# Shaping a nanobody against ribosome-binding factor A

A lone tryptophan marks one of the loops of our target, ribosome-binding factor A from Helicobacter. The site considered here includes that loop, a second loop and helical surfaces of mixed polar and nonpolar character. The binder is a 120-residue nanobody with three variable loops, CDR1, CDR2 and CDR3.

Target sequence: MNIKQQRTESMLQEILSGALSQLNDTQINSLSITDVKCSKGKQSAEVFIEATDISPNERKLIVQKLNKAQGILKDYILSSTQWFRAPNLRFSFDDSLKNANTLDSIFAQIAKEKSSKN

Starting nanobody: QVKLQQSGGGLVQPGGSLRLSCAASESTFKFPPMGWYRQAPGNQRELVATIGYYGRIKYADSVKGRFTISRDNAKNTVYLQMNNLEPGDTAVYYCNLSVLAGLTGRAQYWGQGTQVTVSS

Backbone model:
């Protein structure tokens, strides 16, 4: 991953975090973005949302609301940057903290440590 | 609710300069676009300039080359440097902050306005 792509992803995370916090919807304005992964050329971006304490039914509703907001979120990105085009946004939930606490995560870390010693 | 504190303005001769500033109060909104509009008597309020958080700038054609918008993101403050002022620039200038509202729209916050008068 190059410096320009890392900068783009950081800017998108900051801009979108600010945008979500502005929406007058308590389910949306409390969300935390954990990461943004942008395609080459900024055609698309995957936005990862912290999943802690958000039920599967809530997640489905949140994604529907965020997809409904796709247009104004893209316009917000354009109004905030010097970019010619905003990426298409895809929203996913990040269960990283939950996964880090499972036994599978522990075994994966052990395997990784074993591999790097070799 | 955000409040916009405007300062600057006043009376100036043609060819003169003024600097307007506008600070957003303690704001729960992050990274909003900000800008300046103006309204002369008998006219509709018109765009002068806007600036996005990461530097996207737009000017009205009538002020391009003479006015410069800038912002200090740490202070949530936007500035308008007005050079080579003309009598046609006489108007009340309004600071603007544009935020997202609901899932499909925006809401606008406005300063109280600052009179700029250009006359000999």
């Amino acid at each position: 991953m190059n410096i320009k792509q890392q900068r783009t992803e950081s800017m998108l995370q900051e801009i979108l975090s600010g945008a979500l916090s502005q929406l007058n919807d308590t389910q949306i304005n409390s969300l935390s973005i954990t990461d943004v992964k942008c395609s080459k050329g900024k055609q698309s971006a995957e936005v990862f949302i912290e999943a802690t304490d958000i039920s599967p039914n809530e997640r489905k509703l949140i994604v529907q609301k965020l997809n409904k907001a796709q247009g104004i979120l893209k316009d917000y990105i354009l109004s905030s940057t010097q970019w010619f085009r905003a990426p298409n946004l895809r929203f996913s939930f990040d269960d990283s903290l939950k996964n880090a606490n499972t036994l599978d995560s522990i075994f994966a870390q052990i395997a990784k440590e074993k591999s790097s010693k070799n | 609710q955000v409040k916009l504190q405007q300062s600057g303005g006043g009376l100036v001769q043609p060819g003169g300069s003024l600097r307007l500033s506008c600070a957003a109060s303690e704001s729960t909104f992050k990274f909003p676009p900000m800008g300046w509009y103006r309204q002369a008597p008998g006219n509709q309020r018109e765009l002068v300039a806007t600036i996005g958080y990461y530097g996207r700038i737009k000017y009205a054609d009538s002020v391009k080359g003479r006015f410069t918008i800038s912002r200090d993101n740490a202070k949530n403050t936007v500035y308008l440097q007005m050079n080579n002022l003309e009598p046609g620039d006489t108007a009340v200038y309004y600071c603007n902050l544009s935020v997202l509202a609901g899932l499909t729209g925006r809401a606008q916050y406005w300063g109280q306005g600052t009179q700029v008068t250009v006359s000999s």

All structures and binding effects here are model predictions, and experiments might show something different. Residues are numbered sequentially along each chain, without an antibody numbering scheme. Each mutant is made from, and compared with, the best design so far, called the template. The first template is the starting nanobody, which has no reliable predicted position on the target.

## 1. Pro33 to Phe

This mutation replaces a compact, rigid CDR1 residue with a large aromatic one. Pro33 has no contacts that can be assigned. Predicted binding goes down. The mutant also lacks a dependable pose, so no contact explains the decline, and Pro33 stays.

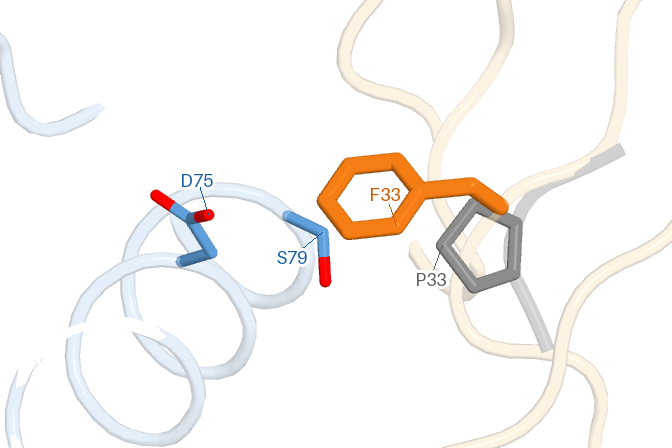
Pro33 to Phe near target Asp75 and Ser79, with the old binder laid onto the new pose; close-ups show the old side chain in gray, the new in orange and target residues in blue. These views use one predicted model apiece and draw its polar contacts as dashes; some don't hold up in repeat predictions, and the text doesn't count them.

## 2. Gly52 to Gln

Gly52, in CDR2, likewise has no known partner. Following its mutation to Gln, modelled binding is reduced. The pose remains uncertain. Glycine fits tight spaces and unusual backbone angles, either of which might matter here, and it is kept.

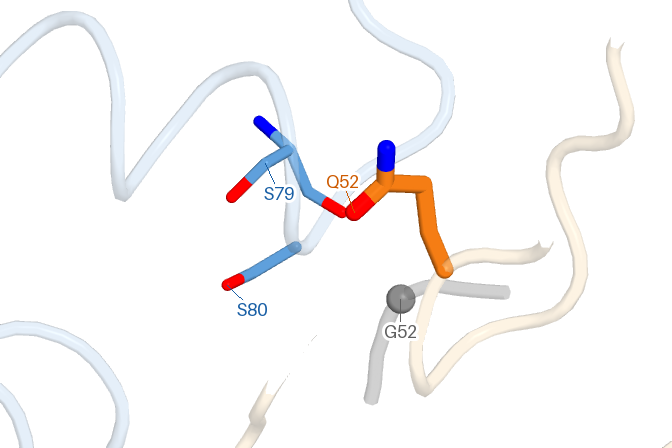
Gly52 to Gln, with target Ser79 and Ser80.

## 3. Pro32 to Trp and Arg56 to Tyr

Aromatic rings replace a CDR1 proline and a CDR2 arginine, neither with established contacts. Given these mutations, the nanobody is expected to bind worse. No convincing complex emerges, the two effects cannot be separated, and both mutations are dropped.

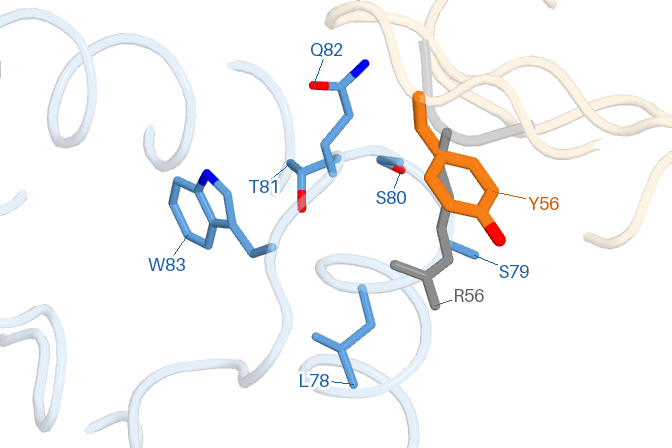
Arg56 to Tyr, with target residues Leu78 through Trp83.

## 4. Leu100 to Phe

Leu100 is a branched hydrophobic residue in CDR3, with no partners yet defined. The Phe mutant shows diminished predicted binding. Its placement is unresolved, so a poorer fit of the larger, flatter side chain is only a guess. Leu100 stays.

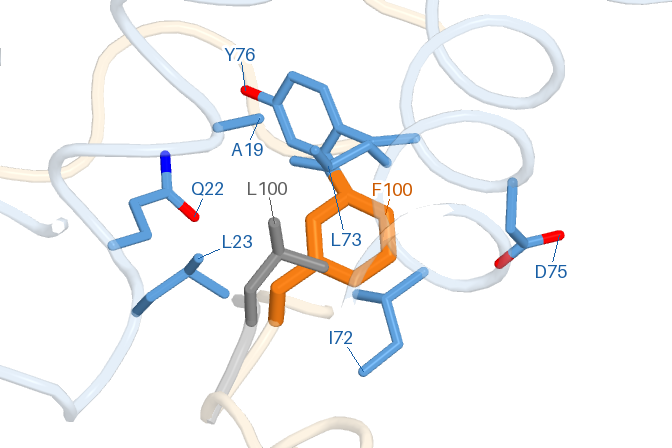
Leu100 to Phe, with target residues including Ala19, Leu23, Ile72 and Tyr76.

## 5. Tyr54 to Phe and Thr104 to Ser

These conservative mutations remove a hydroxyl from CDR2 and a methyl from CDR3, at positions whose contacts are unknown. Computed binding falls. Without a trustworthy pose, neither missing group can be blamed, and the template stands.

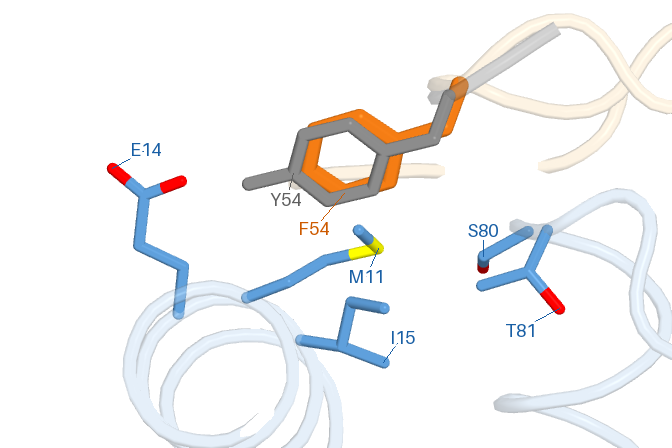
Tyr54 to Phe, with target Met11, Glu14, Ile15, Ser80 and Thr81.

## 6. Phe31 to Tyr and Tyr54 to Met

Here CDR1 gains a hydroxyl, while CDR2 trades a ring for a flexible chain. Neither original residue has assignable contacts. Following these mutations, predicted binding is reduced. The model again cannot place the nanobody with assurance, leaving the cause open, and neither mutation is kept.

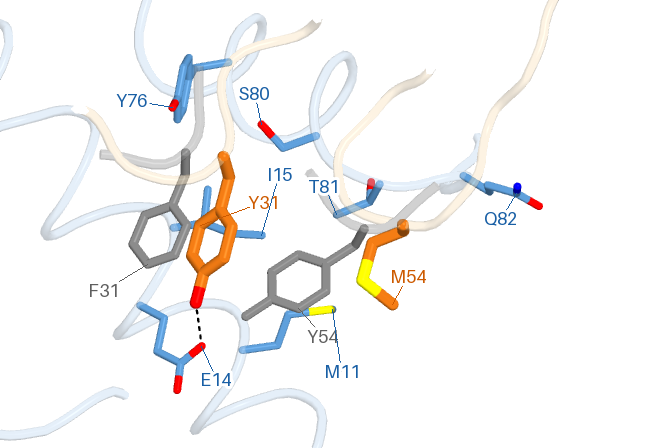
Phe31 to Tyr and Tyr54 to Met, with target residues including Met11, Ile15, Tyr76 and Ser80.

## 7. Arg106 to Tyr

Arg106 is a long, positively charged CDR3 residue with no defined partner. With Tyr in its place, the nanobody is expected to bind better. A credible pose now appears, in which Tyr106 rests against target Ile72. A broad ring probably covers this nonpolar helical residue better than a charged side chain does. This mutant becomes the template.

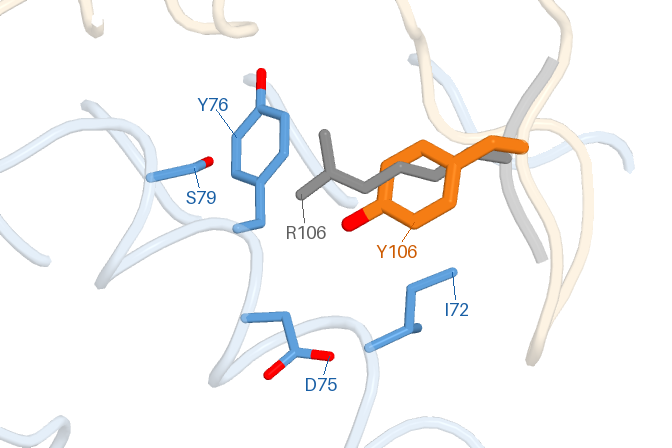
Arg106 to Tyr, with target Ile72, Asp75, Tyr76 and Ser79.

## 8. Ser98 to Arg

Ser98, in CDR3, makes no lasting contact with the target. In the Arg mutant, predicted binding is essentially preserved. Arg98 reaches target Asp75 and forms a salt bridge, but the cost of shedding water and ordering a long side chain may cancel the attraction. The template keeps Ser98.

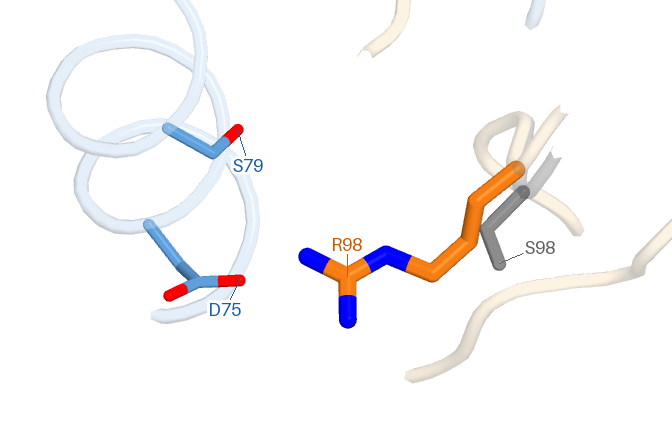
Ser98 to Arg, with target Asp75 and Ser79.

## 9. Gly105 to Asn

Gly105, in CDR3, only grazes target Ile72. When it becomes Asn, modelled binding goes up. Asn105 touches Ile72 just as lightly, so the contacts do not explain the gain. Asparagine tolerates many turn conformations while being less flexible than glycine, and it may steady the loop. The mutation joins Tyr106 in the template.

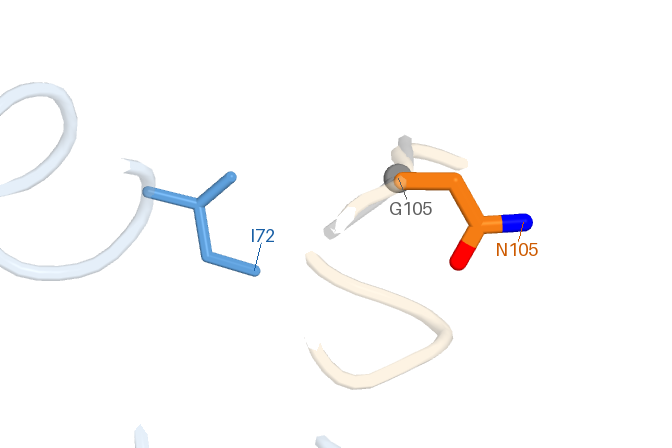
Gly105 to Asn, with target Ile72.

## 10. Tyr54 to Ser

In the current template, Tyr54 of CDR2 lies against target Met11, Ile15, Ser80 and Thr81. Its backbone hydrogen-bonds to the backbone of target Ser80 and also to target Gln82. Following mutation to Ser, predicted binding is sharply reduced.

Ser54 hydrogen-bonds to the target backbone at Ser80 and Thr81, but packs only against Thr81. Backbone hydrogen bonds from nanobody Phe31 to target Ser80 and from nanobody Gly55 to target Gln82 also disappear. The likely lesson is that small polar contacts cannot replace a ring covering Met11 and Ile15. The earlier Phe and Met mutants hint that hydrophobicity alone may not suffice, although each carries a second mutation. Tyr54 stays.

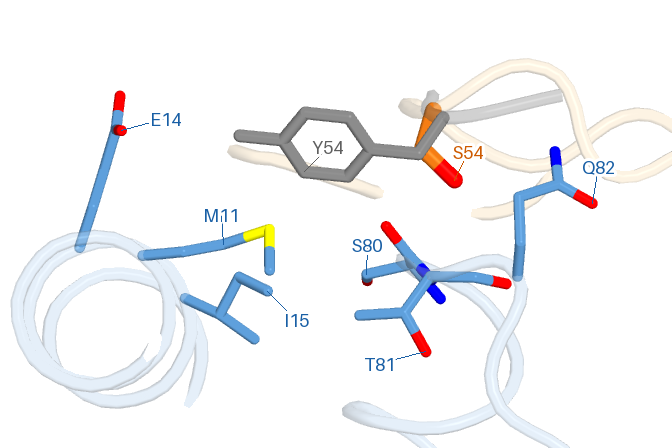
Tyr54 to Ser, with target Met11, Glu14, Ile15, Ser80, Thr81 and Gln82.

## 11. Thr28 to Ser and Ile57 to Thr

Thr28 in CDR1 brushes target Gln22, while Ile57 in CDR2 has no persistent contact. Given these two smaller side chains, the nanobody is expected to bind about as before. Neither new residue engages the target steadily, and the hydrogen bond from the nanobody's Gly55 backbone to target Gln82 is lost. Both positions appear peripheral, and that bond seems dispensable. The template is unchanged.

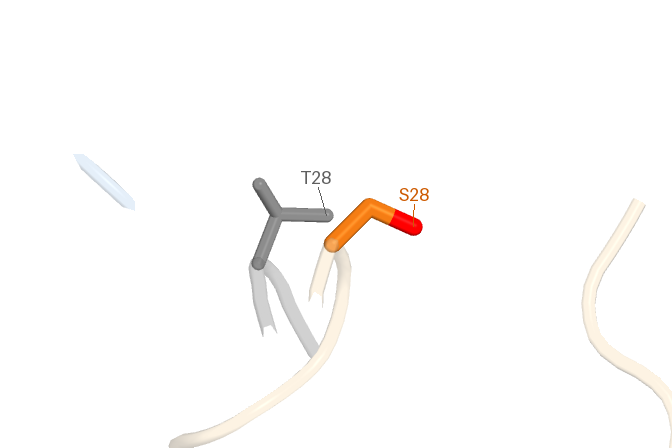
Thr28 to Ser, with no target residue close enough to be drawn.

## 12. Phe29 to Met and Gly52 to Pro

Phe29 in CDR1 leans on target Gln22, and Gly52 in CDR2 lightly touches target Ser79 and Ser80. The double mutant shows greatly diminished predicted binding, and the pose is no longer reliable. Losing the ring may weaken packing, while proline may distort CDR2. A need for glycine at position 52 would also fit the Gln result, but either mutation could be responsible here. Both are discarded.

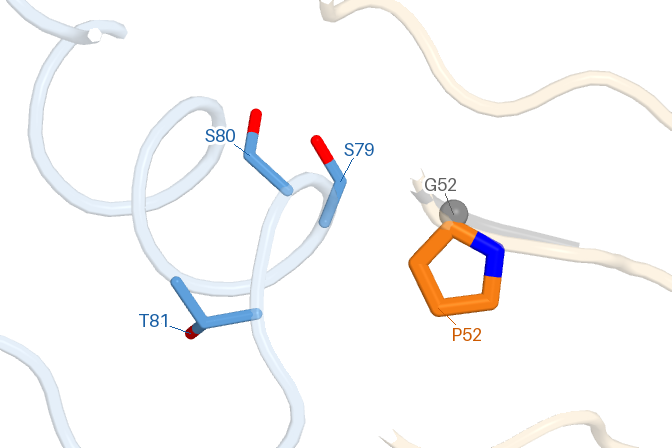
Gly52 to Pro, with target Ser79, Ser80 and Thr81.

## 13. Phe29 to Val and Tyr106 to Ile

Branched aliphatic residues replace two nanobody rings: Phe29, which contacts target Gln22, and Tyr106, which contacts target Ile72. Computed binding drops steeply, and the model loses its well-defined complex. The shorter side chains may fail to reach their partners. Both mutants lacking Phe29 fare badly, but neither tests that position alone. The template retains both rings.

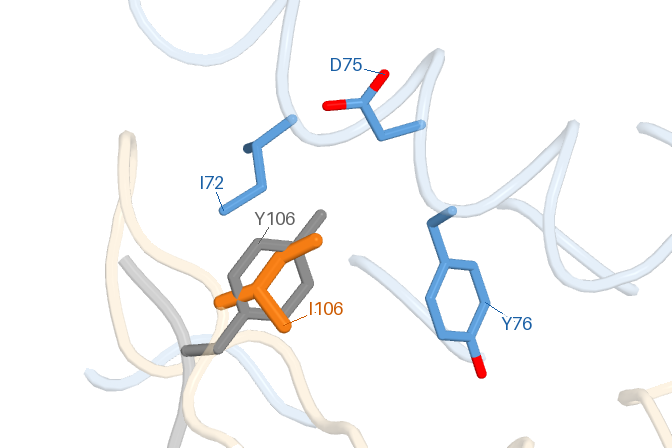
Tyr106 to Ile, with target Ile72, Asp75 and Tyr76.

## 14. Ser98 to Arg and Gln108 to His

Neither Ser98 nor Gln108 in CDR3 holds a steady contact with the target. Following the two mutations, predicted binding is enhanced. Arg98 again pairs with target Asp75, and nanobody Tyr106 gains a hydrogen bond to the same aspartate. His108 makes no regular contact.

Two partners converging on one carboxylate may help fix CDR3 in place. However, Arg98 alone is neutral in mutant 8, whose template lacks Asn105, so the gain could depend on His108, on Asn105 or on the combination. Both mutations enter the template.

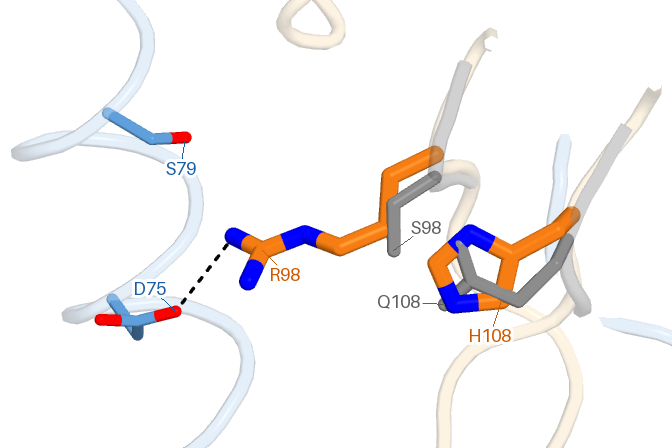
Ser98 to Arg and Gln108 to His, with target Asp75 and Ser79.

## 15. Pro32 to Gly

Pro32 in CDR1 sits against target Tyr76. Given Gly here, the nanobody is expected to bind better. The Gly32 backbone now hydrogen-bonds to Tyr76. Removing the proline ring frees the backbone and may let it approach more closely, a reading consistent with the decline of the mutant carrying bulky Trp32.

The gain comes despite losing a salt bridge from nanobody Lys30 to target Glu14, along with the backbone hydrogen bonds of nanobody Phe31 and Gly55 to target Ser80 and Gln82, respectively. Gly32 is carried forward.

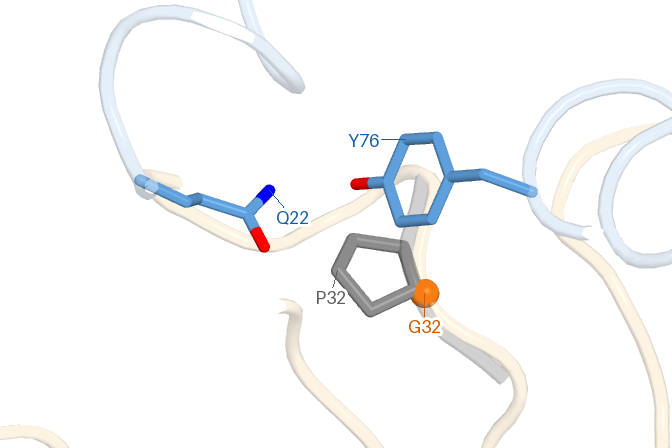
Pro32 to Gly, with target Gln22 and Tyr76.

## 16. Tyr54 to Arg and Ala101 to Met

Tyr54 still covers target Met11, Ile15, Ser80 and Thr81, while Ala101 in CDR3 forms a backbone-to-backbone hydrogen bond with target Asn24. The double mutant shows diminished predicted binding.

Met101 preserves the bond to Asn24. Arg54 packs against Met11, Ser80 and Thr81 and hydrogen-bonds to Ser80 and Gln82, but loses Ile15. Nanobody Arg56 also stops packing against target Leu78 and Ser79. As with Ser54, uncovering Ile15 is a plausible cause, though an effect of Met101 cannot be excluded. Neither mutation is kept.

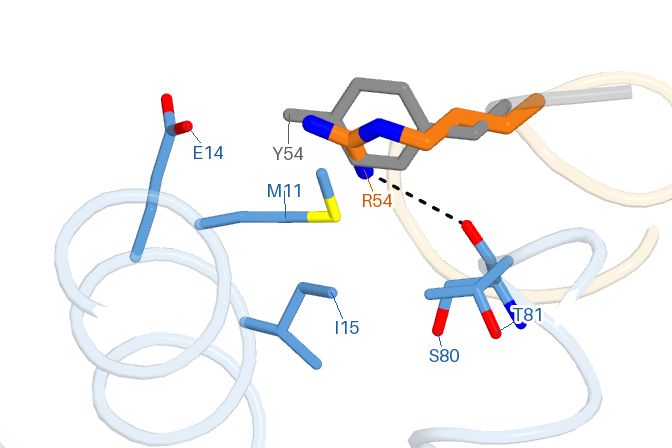
Tyr54 to Arg, with target Met11, Glu14, Ile15, Ser80 and Thr81.

## The resulting design

The best design is mutant 15, which carries Pro32 to Gly, Ser98 to Arg, Gly105 to Asn, Arg106 to Tyr and Gln108 to His. Its predicted binding is far better than that of the starting nanobody, and its interface is modelled with confidence.

Final sequence: QVKLQQSGGGLVQPGGSLRLSCAASESTFKFGPMGWYRQAPGNQRELVATIGYYGRIKYADSVKGRFTISRDNAKNTVYLQMNNLEPGDTAVYYCNLRVLAGLTNYAHYWGQGTQVTVSS

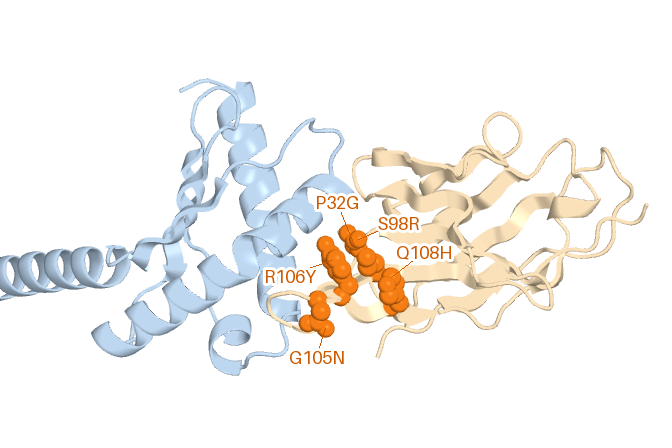
The whole final complex, with the target in pale blue, the nanobody in pale orange and the side chains that differ from the start as orange spheres.

## What the target wants from a binder

In CDR3, the predictions favor Tyr106 to cover target Ile72 and hydrogen-bond to target Asp75. Arg98 supplies a complementary charge for Asp75, with a benefit seen only alongside Asn105 and His108. Leu100 fits among target Ala19, Gln22, Leu23, Ile72 and Tyr76. The Ala101 backbone bonds to target Asn24, and Leu103 lies against target Lys65 and Ala69.

In CDR1, the predictions favor rings at positions 29 and 31, although neither is tested alone. Phe29 meets target Gln22, and Phe31 meets target Glu14, Ile15 and Tyr76. Glycine suits position 32, where the backbone bonds to Tyr76, and proline suits position 33, against target Ser79.

In CDR2, they favor Gly52 and a tyrosine at position 54 that spans target Met11 and Ile15. Arg56 hydrogen-bonds to the target backbone at Leu78, Thr81 and Trp83.

The predictions argue against enlarging positions 33, 52 or 100, and against giving up the rings at 29, 54 or 106. They also caution against judging a mutation by polar contacts alone, since a new salt bridge can leave modelled binding unchanged and a better design can lose one.